# Substitutions in a minibinder against the mobilization protein MobD

Target, MobD from Cyanophyceae (possibly a single domain): MVKNNQTNDKVQNNEKTIHFIDGNRGNIGKSFFSSLMCHLYVSNQRGFTLFDTDRHKQDVSLMYGGITDVHFDGCNEIMANYTNEATKVDRIYEEALKQDVIVNMPSDSHKELFFWLQQNGLDNPQFLQEEKIKIIIWYLSNGDRTSLELLKQSIPKASAFTTILVRNFGIDNEWNLEKADFVEFLNGIPKLDLSIMPRGEREATFKLGKAYDTYSGNKLSLNRLTKYLQTQCSEIVSLFPLTTTSQAA

Starting binder: SEQEEKDLAEIDELRAEYDELIAEAESPEVREALIKLYNIRMMILLLEIFMRRLEAEGEDDENLEAHAIALEKHKAARVKEAERLAELEAARAQ

Computed backbone of the complex, before any changes:
Amino acid sequence: MVKNNQTNDKVQNNEKTIHFIDGNRGNIGKSFFSSLMCHLYVSNQRGFTLFDTDRHKQDVSLMYGGITDVHFDGCNEIMANYTNEATKVDRIYEEALKQDVIVNMPSDSHKELFFWLQQNGLDNPQFLQEEKIKIIIWYLSNGDRTSLELLKQSIPKASAFTTILVRNFGIDNEWNLEKADFVEFLNGIPKLDLSIMPRGEREATFKLGKAYDTYSGNKLSLNRLTKYLQTQCSEIVSLFPLTTTSQAA
Amino acid sequence: SEQEEKDLAEIDELRAEYDELIAEAESPEVREALIKLYNIRMMILLLEIFMRRLEAEGEDDENLEAHAIALEKHKAARVKEAERLAELEAARAQ
Repeated sequence: MVKNNQTNDKVQNNEKTIHFIDGNRGNIGKSFFSSLMCHLYVSNQRGFTLFDTDRHKQDVSLMYGGITDVHFDGCNEIMANYTNEATKVDRIYEEALKQDVIVNMPSDSHKELFFWLQQNGLDNPQFLQEEKIKIIIWYLSNGDRTSLELLKQSIPKASAFTTILVRNFGIDNEWNLEKADFVEFLNGIPKLDLSIMPRGEREATFKLGKAYDTYSGNKLSLNRLTKYLQTQCSEIVSLFPLTTTSQAA
Repeated sequence: SEQEEKDLAEIDELRAEYDELIAEAESPEVREALIKLYNIRMMILLLEIFMRRLEAEGEDDENLEAHAIALEKHKAARVKEAERLAELEAARAQ
């Protein structure tokens, strides 16, 4: 069921979700997490539009550009202060009226994203309800103080959308260190733990711009990739049900 | 590197070209065609850059096969969408 039948979605619910894949700096795992989101949609035969904004490495576009529509321009307007660029700012929203959207945010864009949401009324729950749009911000962090402070400062502005802390254990990280100053904050925010993908499988897929379903390594290697993807996608689905008839992990 | 700077400049030039064209689009239909053509042309450019990089690093042709297929598909889509844009522009000029 989960792997090949999504027809019930168009009968019951036309709400669309915008996923912003966000963080406080470069190399925090946004493109890798974006690739997992793309895989989740592809494996469930769900349509989506990808906005890939990384000028230096378009890994996700190379993996999925033959499978879905890719846009390369929406987030530059977020970074450039949208008061004068309404046409570009509209594209993420316009695509979201058609189908779900995954936005791989540029480095160092967290404050600009929240400002852009506020400037355009996308932080207004009545507007989002009327437009049938849901916004989820997936904030990647390695657990350092700066990343947690930035997120904590942003949460009061986030009442209209869901913010999920993605704890990235797959990079150099500080999640094993005490977070005494953040205990209450961390207890109050939904979380996803992102684990390291086995290196051989990561080198053969993500690093080569190849969609995960195209991997054809030996049986043990394929088992490792399949188990990793099943585990991580199951955790994502527990925080974001993909359909109204969800087969929820 | 000098090649990396050239690649980034090509990306920036393509974006700037289409930023102007899209801003000046005469109709919603022309605007949509320009956006689609931009995204197709950007995919072509990125695939060409990436394949050149992998070939220089010595990757096997088998690891490039999916990218070569995607490249040819986008090149065909570029031709089709450029023709559609020309038809839309010709229709409005009458």

All structures and outcomes described here were computed, and none was tested experimentally.

## Glutamine in place of Leu8, aspartate in place of Asn39, tyrosine in place of Leu47, leucine in place of Phe50

The binder's first-helix Leu8 lay against target His56. On its second helix, Asn39 met target His71 and Phe72, Leu47 met Leu62, and Phe50 spanned Leu62, Leu208 and Gly209.

The combination was predicted to be beneficial and became the working design. Asp39 added hydrogen bonds to target His71 and the Phe72 backbone, plus a salt bridge to Arg91. Gln8 hydrogen-bonded to the target backbone at Arg55, and Tyr47 at Leu62 and Gly66, while Leu50 retained only Leu62. The added polar bonds probably outweighed the lost packing, although no substitution was tested alone.

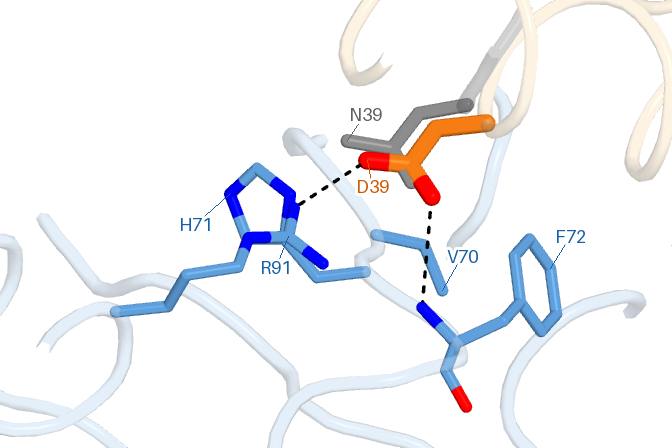
Aspartate in place of Asn39 with target Val70, His71, Phe72 and Arg91, showing the old side chain gray, the new one orange and the target blue. These views use one predicted model apiece and draw its polar contacts as dashes; the text goes by what most predictions agree on, which may be fewer bonds.

## Glutamine in place of Arg15, serine in place of Asp19, leucine in place of Ile35, tyrosine in place of Lys73

The binder's first-helix Arg15 and Asp19 formed salt bridges with target Asp73 and Lys88, respectively, and Arg15 also hydrogen-bonded to Asn76. Its second-helix Ile35 rested against target Arg91, and its third-helix Lys73 bonded to the Gly66 backbone.

This variant was predicted to be deleterious. Leu35 broadened its packing to target Asp73, Val89 and Arg91, but the other new residues made no lasting contact. Giving up two salt bridges and the hydrogen bonds likely cost more than leucine added.

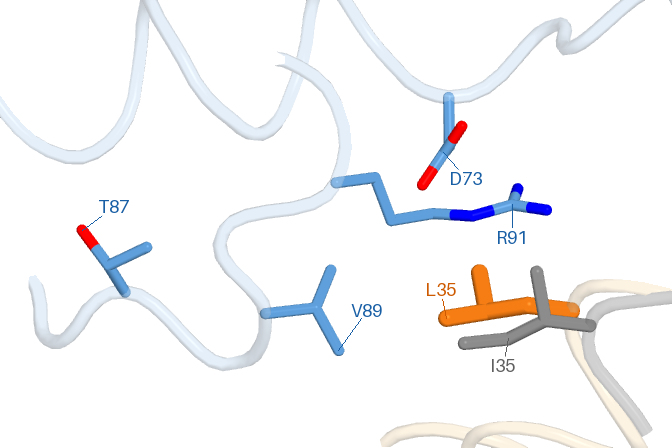
Leucine in place of Ile35, with target Asp73, Thr87, Val89 and Arg91.

## Aspartate in place of Ile11, leucine in place of Met43, leucine in place of Lys73

Binder Ile11, on the first helix, grazed target Gln58. Second-helix Met43 lay across target Ser61, Gly65, Val70 and Phe72, and binder Lys73 bonded to the Gly66 backbone.

A strongly deleterious effect was predicted. Asp11 gained a salt bridge to target Arg55, but Leu43 missed Val70 and Leu73 lost contact. Methionine's longer, flexible chain may suit this patch better, and leucine could not replace lysine's hydrogen bond.

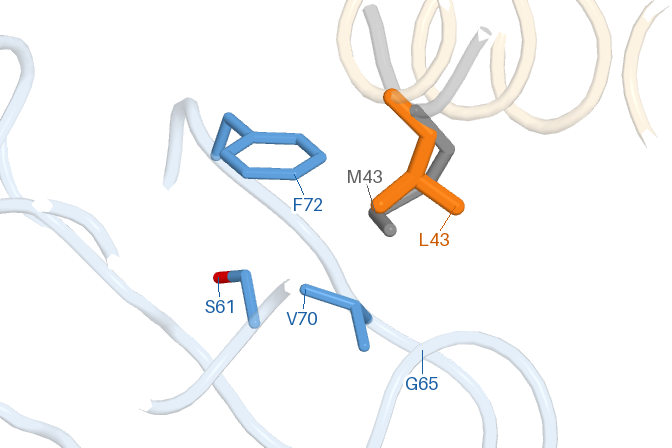
Leucine in place of Met43, with target Ser61, Gly65, Val70 and Phe72.

## Glutamate in place of Asp39, isoleucine in place of Tyr47, proline in place of Leu54

Along the binder's second helix, Asp39 engaged target His71, Phe72 and Arg91, Tyr47 bonded to the Leu62 and Gly66 backbone, and Leu54 touched Leu208.

Together these were predicted to be highly deleterious. The binder shifted, yet Glu39 kept all of aspartate's interactions. Ile47 merely rested against target Gly66, and Pro54 lost contact. The missing tyrosine hydroxyl and proline's tendency to break helices were the likelier causes.

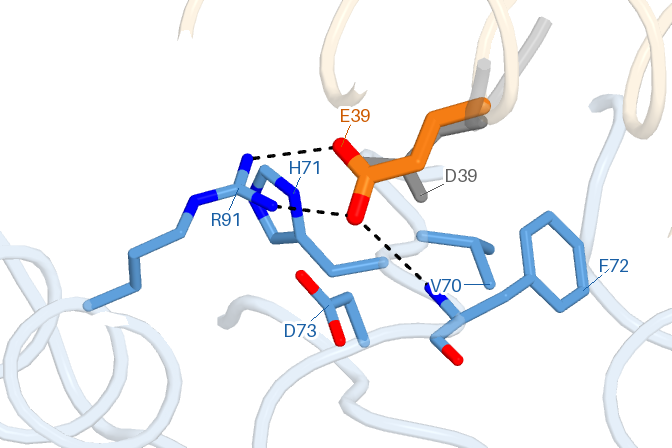
Glutamate in place of Asp39, with target Val70, His71, Phe72, Asp73 and Arg91.

## Arginine in place of Ile11, glutamate in place of Arg31, leucine in place of Ile35

Binder Ile11 and second-helix Arg31 only brushed target Gln58 and Thr87, respectively, while Ile35 leaned on Arg91.

The prediction was beneficial, and this variant became the working design. Arg11 hydrogen-bonded to target Gln58, Glu31 settled against Lys88 and Val89, and Leu35 covered Asp73 and Arg91. The binder shifted: its Asp19 paired with target Arg55, its Ala25 backbone bonded to Lys88, and its Gln8 switched to the His56 backbone.

An acid plausibly suited the neighborhood of target Lys88 and Arg91 better than arginine, though no salt bridge formed. Leu35 had also appeared in a deleterious variant, so its own contribution remained uncertain.

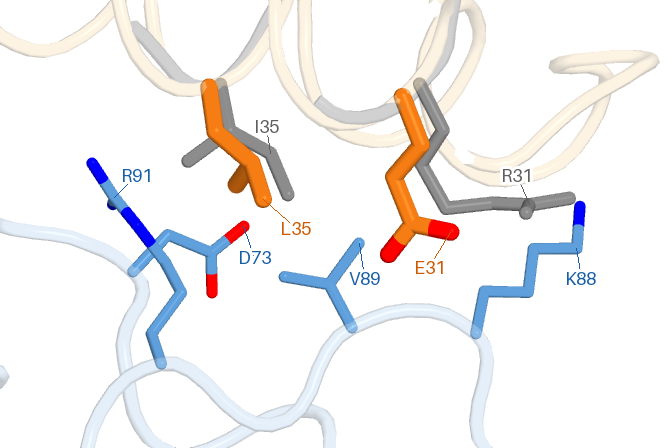
Glutamate in place of Arg31 and leucine in place of Ile35, with target Asp73, Lys88, Val89 and Arg91 and the old binder overlaid on the new pose.

## Phenylalanine in place of Asp19, arginine in place of Ile49, phenylalanine in place of Leu50

Binder Asp19 paired with target Arg55 while lying near the like-charged Asp73. Second-helix Ile49 and Leu50 touched target Leu62 and Gly209, respectively.

These substitutions were predicted to be deleterious. Phe19 lay against target Asn76 and Glu85, Phe50 regained its original contacts, and Arg49 found no steady partner. The aromatic packing apparently did not repay the lost salt bridge and the hydrophobic contact at position 49.

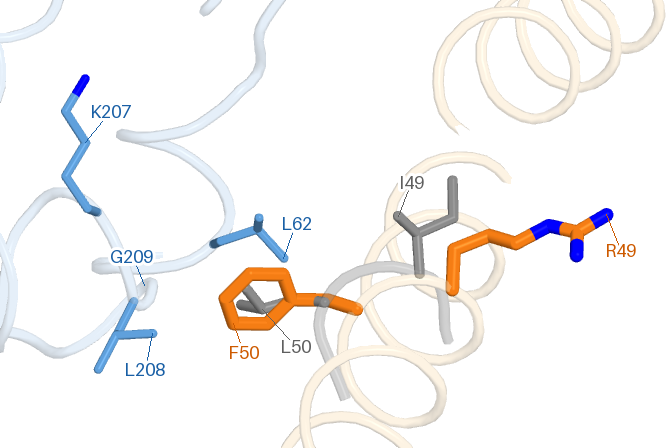
Phenylalanine in place of Leu50 and arginine in place of Ile49, with target Leu62, Lys207, Leu208 and Gly209 and the old binder overlaid on the new pose.

## Serine in place of Gln8, glutamate in place of Arg15, aspartate in place of Leu35

Binder Gln8 bonded to the target's His56 backbone. Arg15 lay along target Arg55 and bonded to its backbone despite their like charges, and Leu35 covered Asp73 and Arg91.

The predicted effect was severely deleterious. In a shifted pose, Glu15 formed a salt bridge with target Arg55, but binder Asp19 lost its own. Ser8, probably too short, lost contact, and Asp35 kept only Arg91, perhaps repelled by target Asp73.

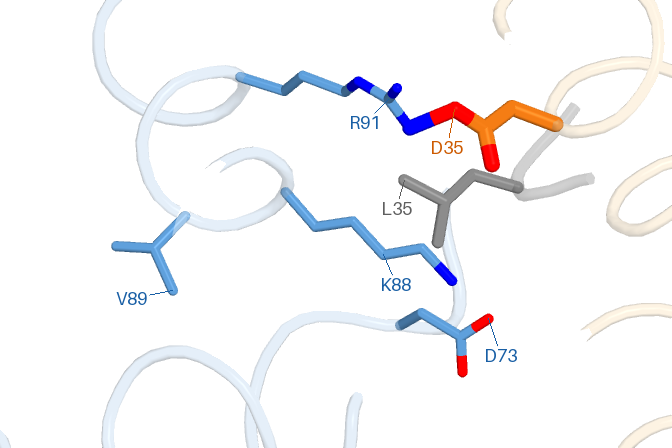
Aspartate in place of Leu35, with target Asp73, Lys88, Val89 and Arg91.

## Glutamate in place of Arg15, phenylalanine in place of Glu31, lysine in place of Leu35, leucine in place of Ile49

Binder Arg15 contacted target Arg55, Glu31 met Lys88 and Val89, Leu35 covered Asp73 and Arg91, and Ile49 touched Leu62.

This set was predicted to be deleterious. Glu15 and Lys35 formed salt bridges with target Arg55 and Asp73, Phe31 kept glutamate's neighbors, and Leu49 lost contact. The binder shifted, breaking the bonds from its Gln8, Asp19 and Ala25. As in the previous variant, Glu15 seemed to displace Asp19's salt bridge rather than add to it.

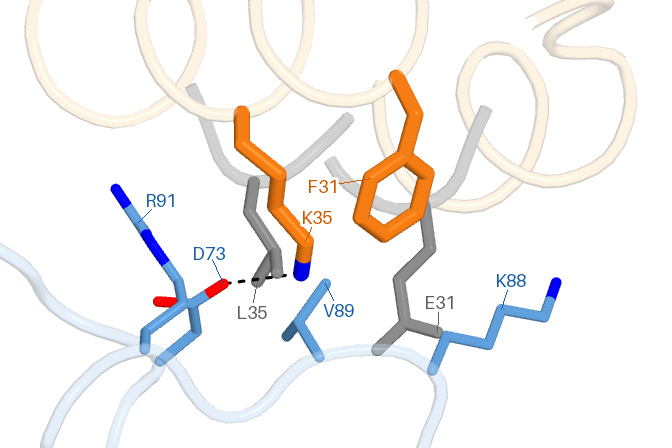
Lysine in place of Leu35 and phenylalanine in place of Glu31, with target Asp73, Lys88, Val89 and Arg91.

## Glutamate in place of Arg11, tyrosine in place of Asp19, aspartate in place of Glu31, glutamate in place of Asp39

Binder Arg11 bonded to target Gln58, Asp19 paired with Arg55, Glu31 met Lys88 and Val89, and Asp39 held His71, Phe72 and Arg91.

The variant was predicted to be strongly deleterious. The binder docked differently, with Tyr19 among target Lys57, Asp59, Leu62, Leu208 and Gly209, and Glu39 paired with Arg55. Glu11 and Asp31 had no stable partners. Altering several polar anchors at once probably undermined the earlier arrangement.

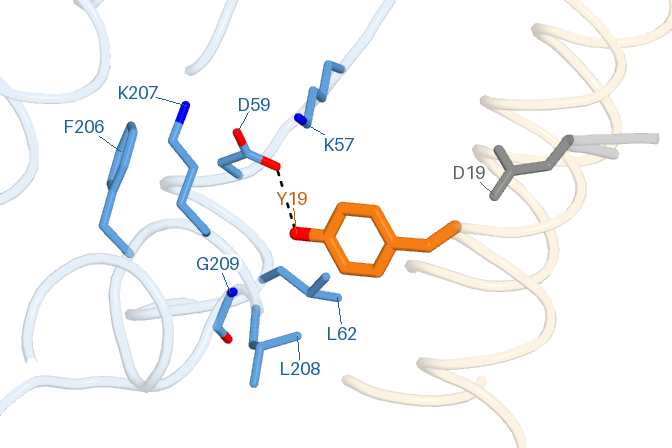
Tyrosine in place of Asp19, with target Lys57, Asp59, Leu62 and Phe206 through Gly209 and the old binder overlaid on the new pose.

## Phenylalanine in place of Asp39, glutamine in place of Tyr47, isoleucine in place of Glu57

Binder Asp39 bonded to target His71, Phe72 and Arg91. Further along the helix, Tyr47 now only skimmed target Gly66, and Glu57 lay against Leu208.

The outcome was predicted to be very deleterious. Phe39 still touched target His71 and Phe72 but could make neither the hydrogen bonds nor the salt bridge, likely the main loss. Gln47 and Ile57 only grazed the target, and binder Glu31 lost its contacts.

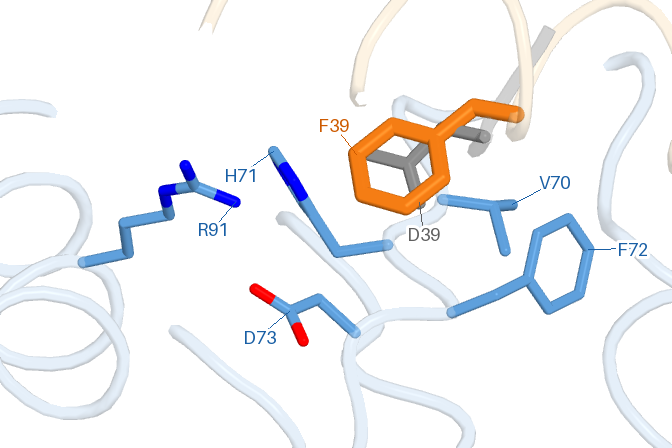
Phenylalanine in place of Asp39, with target Val70, His71, Phe72, Asp73 and Arg91.

## Leucine in place of Gln8, glutamine in place of Glu31, glutamate in place of Asp61, alanine in place of Arg92

Binder Gln8 bonded to the target's His56 backbone, and Glu31 met Lys88 and Val89. The binder's third-helix Asp61 and Arg92 had no persistent target contacts.

A large deleterious change was predicted. The binder took another pose, with Leu8 against target Leu208 and the other new residues unengaged. Losing a hydrogen bond and the charge near target Lys88 may have contributed, but the contacts did not explain so large a move.

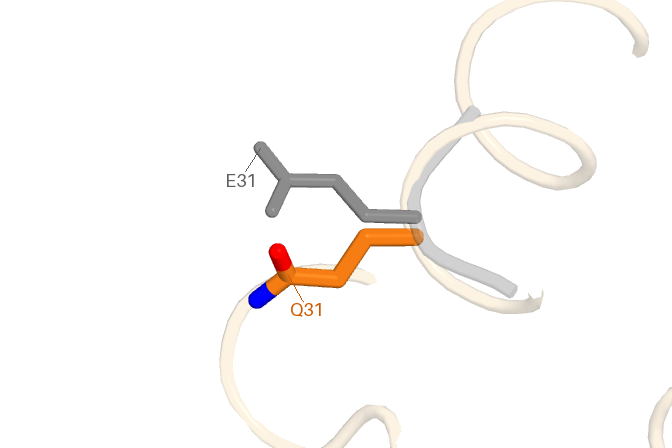
Glutamine in place of Glu31, with the old binder overlaid on the new pose and no target residue near enough to draw.

## Glutamate in place of Arg11, aspartate in place of Glu31, tyrosine in place of Leu35, leucine in place of Lys36

Binder Arg11 bonded to target Gln58, Glu31 met Lys88 and Val89, Leu35 covered Asp73 and Arg91, and neighboring Lys36 brushed Arg91.

These were predicted to be markedly deleterious. The binder relocated, and among the new residues only Tyr35 engaged the target, hydrogen-bonding to His56. Both variants carrying Glu11 and Asp31 changed pose, suggesting that the charge at 11, the reach at 31, or both helped position the binder.

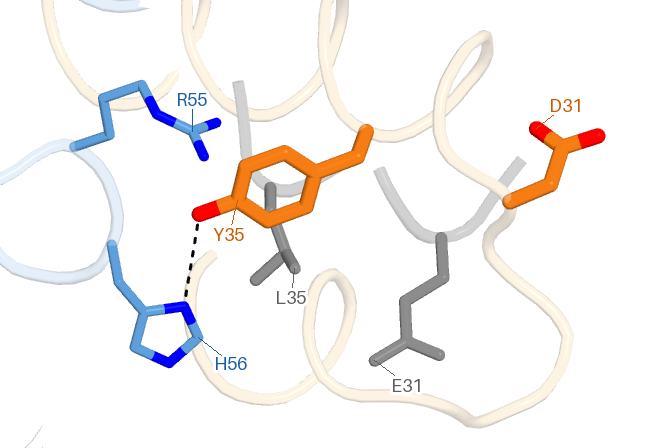
Tyrosine in place of Leu35 and aspartate in place of Glu31, with target Arg55 and His56 and the old binder overlaid on the new pose.

## Alanine in place of Arg11, lysine in place of Leu46, glutamine in place of Tyr47, isoleucine in place of Leu50

Binder Arg11 bonded to target Gln58. Second-helix Leu46 nestled among target Gln58, Ser61, Leu62 and Phe72, while Tyr47 skimmed Gly66 and Leu50 touched Gly209.

The prediction was strongly deleterious. The binder could not be placed reliably, so no new contacts could be assigned. A charge at position 46, facing hydrophobic target Leu62 and Phe72, was a plausible cause.

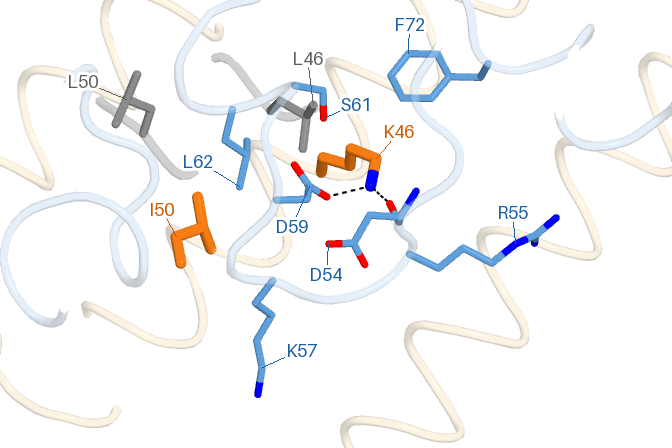
Lysine in place of Leu46 and isoleucine in place of Leu50, with target Asp54, Arg55, Lys57, Asp59, Ser61, Leu62 and Phe72.

## Phenylalanine in place of Leu35, asparagine in place of Asp39, isoleucine in place of Met42, aspartate in place of Glu59

Binder Leu35 covered target Asp73 and Arg91, Asp39 bonded to His71, Phe72 and Arg91, and second-helix Met42 touched Phe72. The binder's loop residue Glu59 paired with target Lys210.

This variant was predicted to be highly deleterious. The new residues preserved their predecessors' contacts, except that neutral Asn39 lost the salt bridge to target Arg91. That charge probably mattered, though the other substitutions may have disturbed the fit, since binder Met43 and Leu46 lost target Val70 and Ser61, respectively.

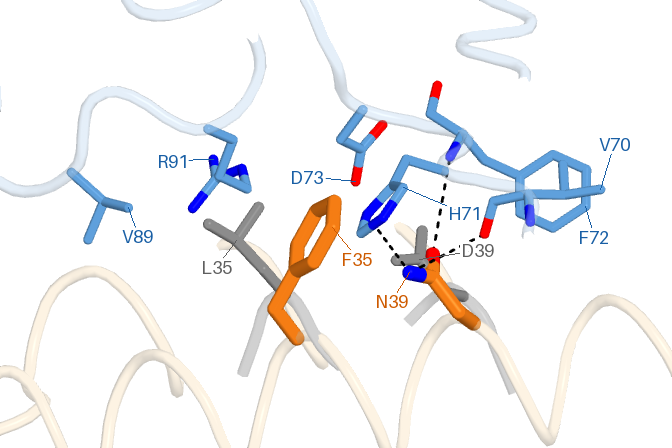
Asparagine in place of Asp39 and phenylalanine in place of Leu35, with target Val70 through Asp73, Val89 and Arg91.

## Isoleucine in place of Arg53, glutamate in place of Leu54, tryptophan in place of Glu59

Late in the binder's second helix, Arg53 lay against target Leu208 and bonded to the Lys207 and Leu208 backbone. Leu54 grazed target Leu208 and Lys210, and Glu59 paired with Lys210.

The substitutions were predicted to be very deleterious. Ile53 hardly reached target Leu208, Glu54 lost contact, and Trp59 rested against Lys210 without a salt bridge. This edge of the site appeared to need polar bonds that hydrophobic bulk could not replace.

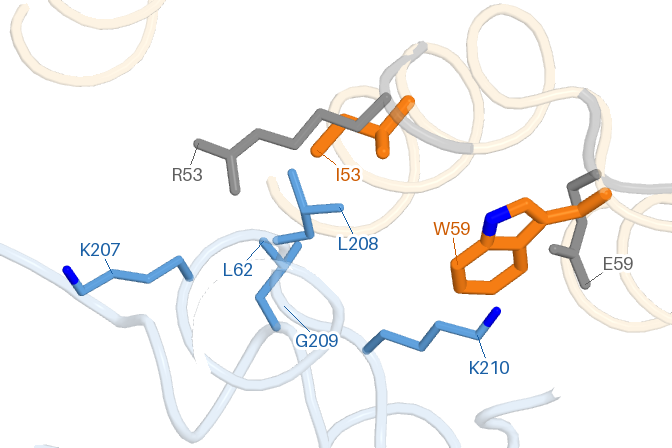
Isoleucine in place of Arg53 and tryptophan in place of Glu59, with target Leu62 and Lys207 through Lys210.

## The final design and what MobD favored

The best design was the fifth variant, which carried Gln8, Arg11, Glu31, Leu35, Asp39, Tyr47 and Leu50. Together these were predicted to be strongly beneficial relative to the start, and the interface was modelled with confidence.

Final binder: SEQEEKDQAERDELRAEYDELIAEAESPEVEEALLKLYDIRMMILLYEILMRRLEAEGEDDENLEAHAIALEKHKAARVKEAERLAELEAARAQ

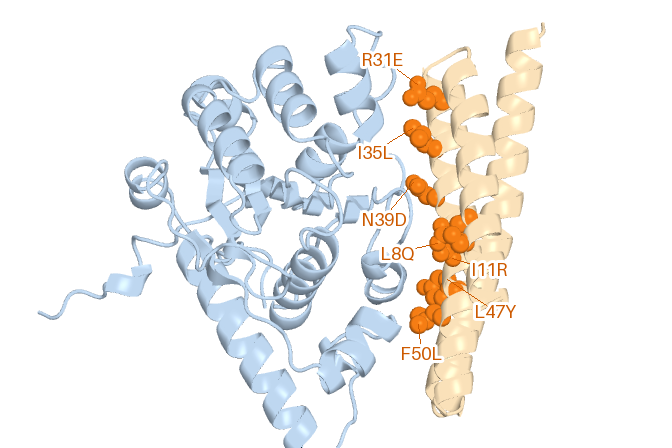
The whole final complex, with the target pale blue, the binder pale orange and side chains that differ from the start as orange spheres.

Because substitutions came in groups, preferences at single positions were inferences. The predictions favored a hydrophobic center on the binder's second helix: Tyr38, Met42, Met43 and Leu46 around target Phe72, with Leu46 and Ile49 against Leu62. Beside it, they favored aspartate at binder position 39, bonding to target His71, the Phe72 backbone and Arg91. Leu35 and Glu31 extended that face toward target Asp73, Lys88 and Val89.

At the edges, the predictions favored polar side chains: binder Gln8, Arg11, Arg15 and Asp19 along target Arg55, His56 and Gln58, and binder Arg53 and Glu59 at the Lys207 to Lys210 stretch. They disfavored variants that removed the charge at binder position 39, put charges at 35, 46 or 49, placed proline in the second helix, or traded polar anchors for hydrophobic bulk. A new salt bridge was no assurance of benefit when established contacts were lost with it.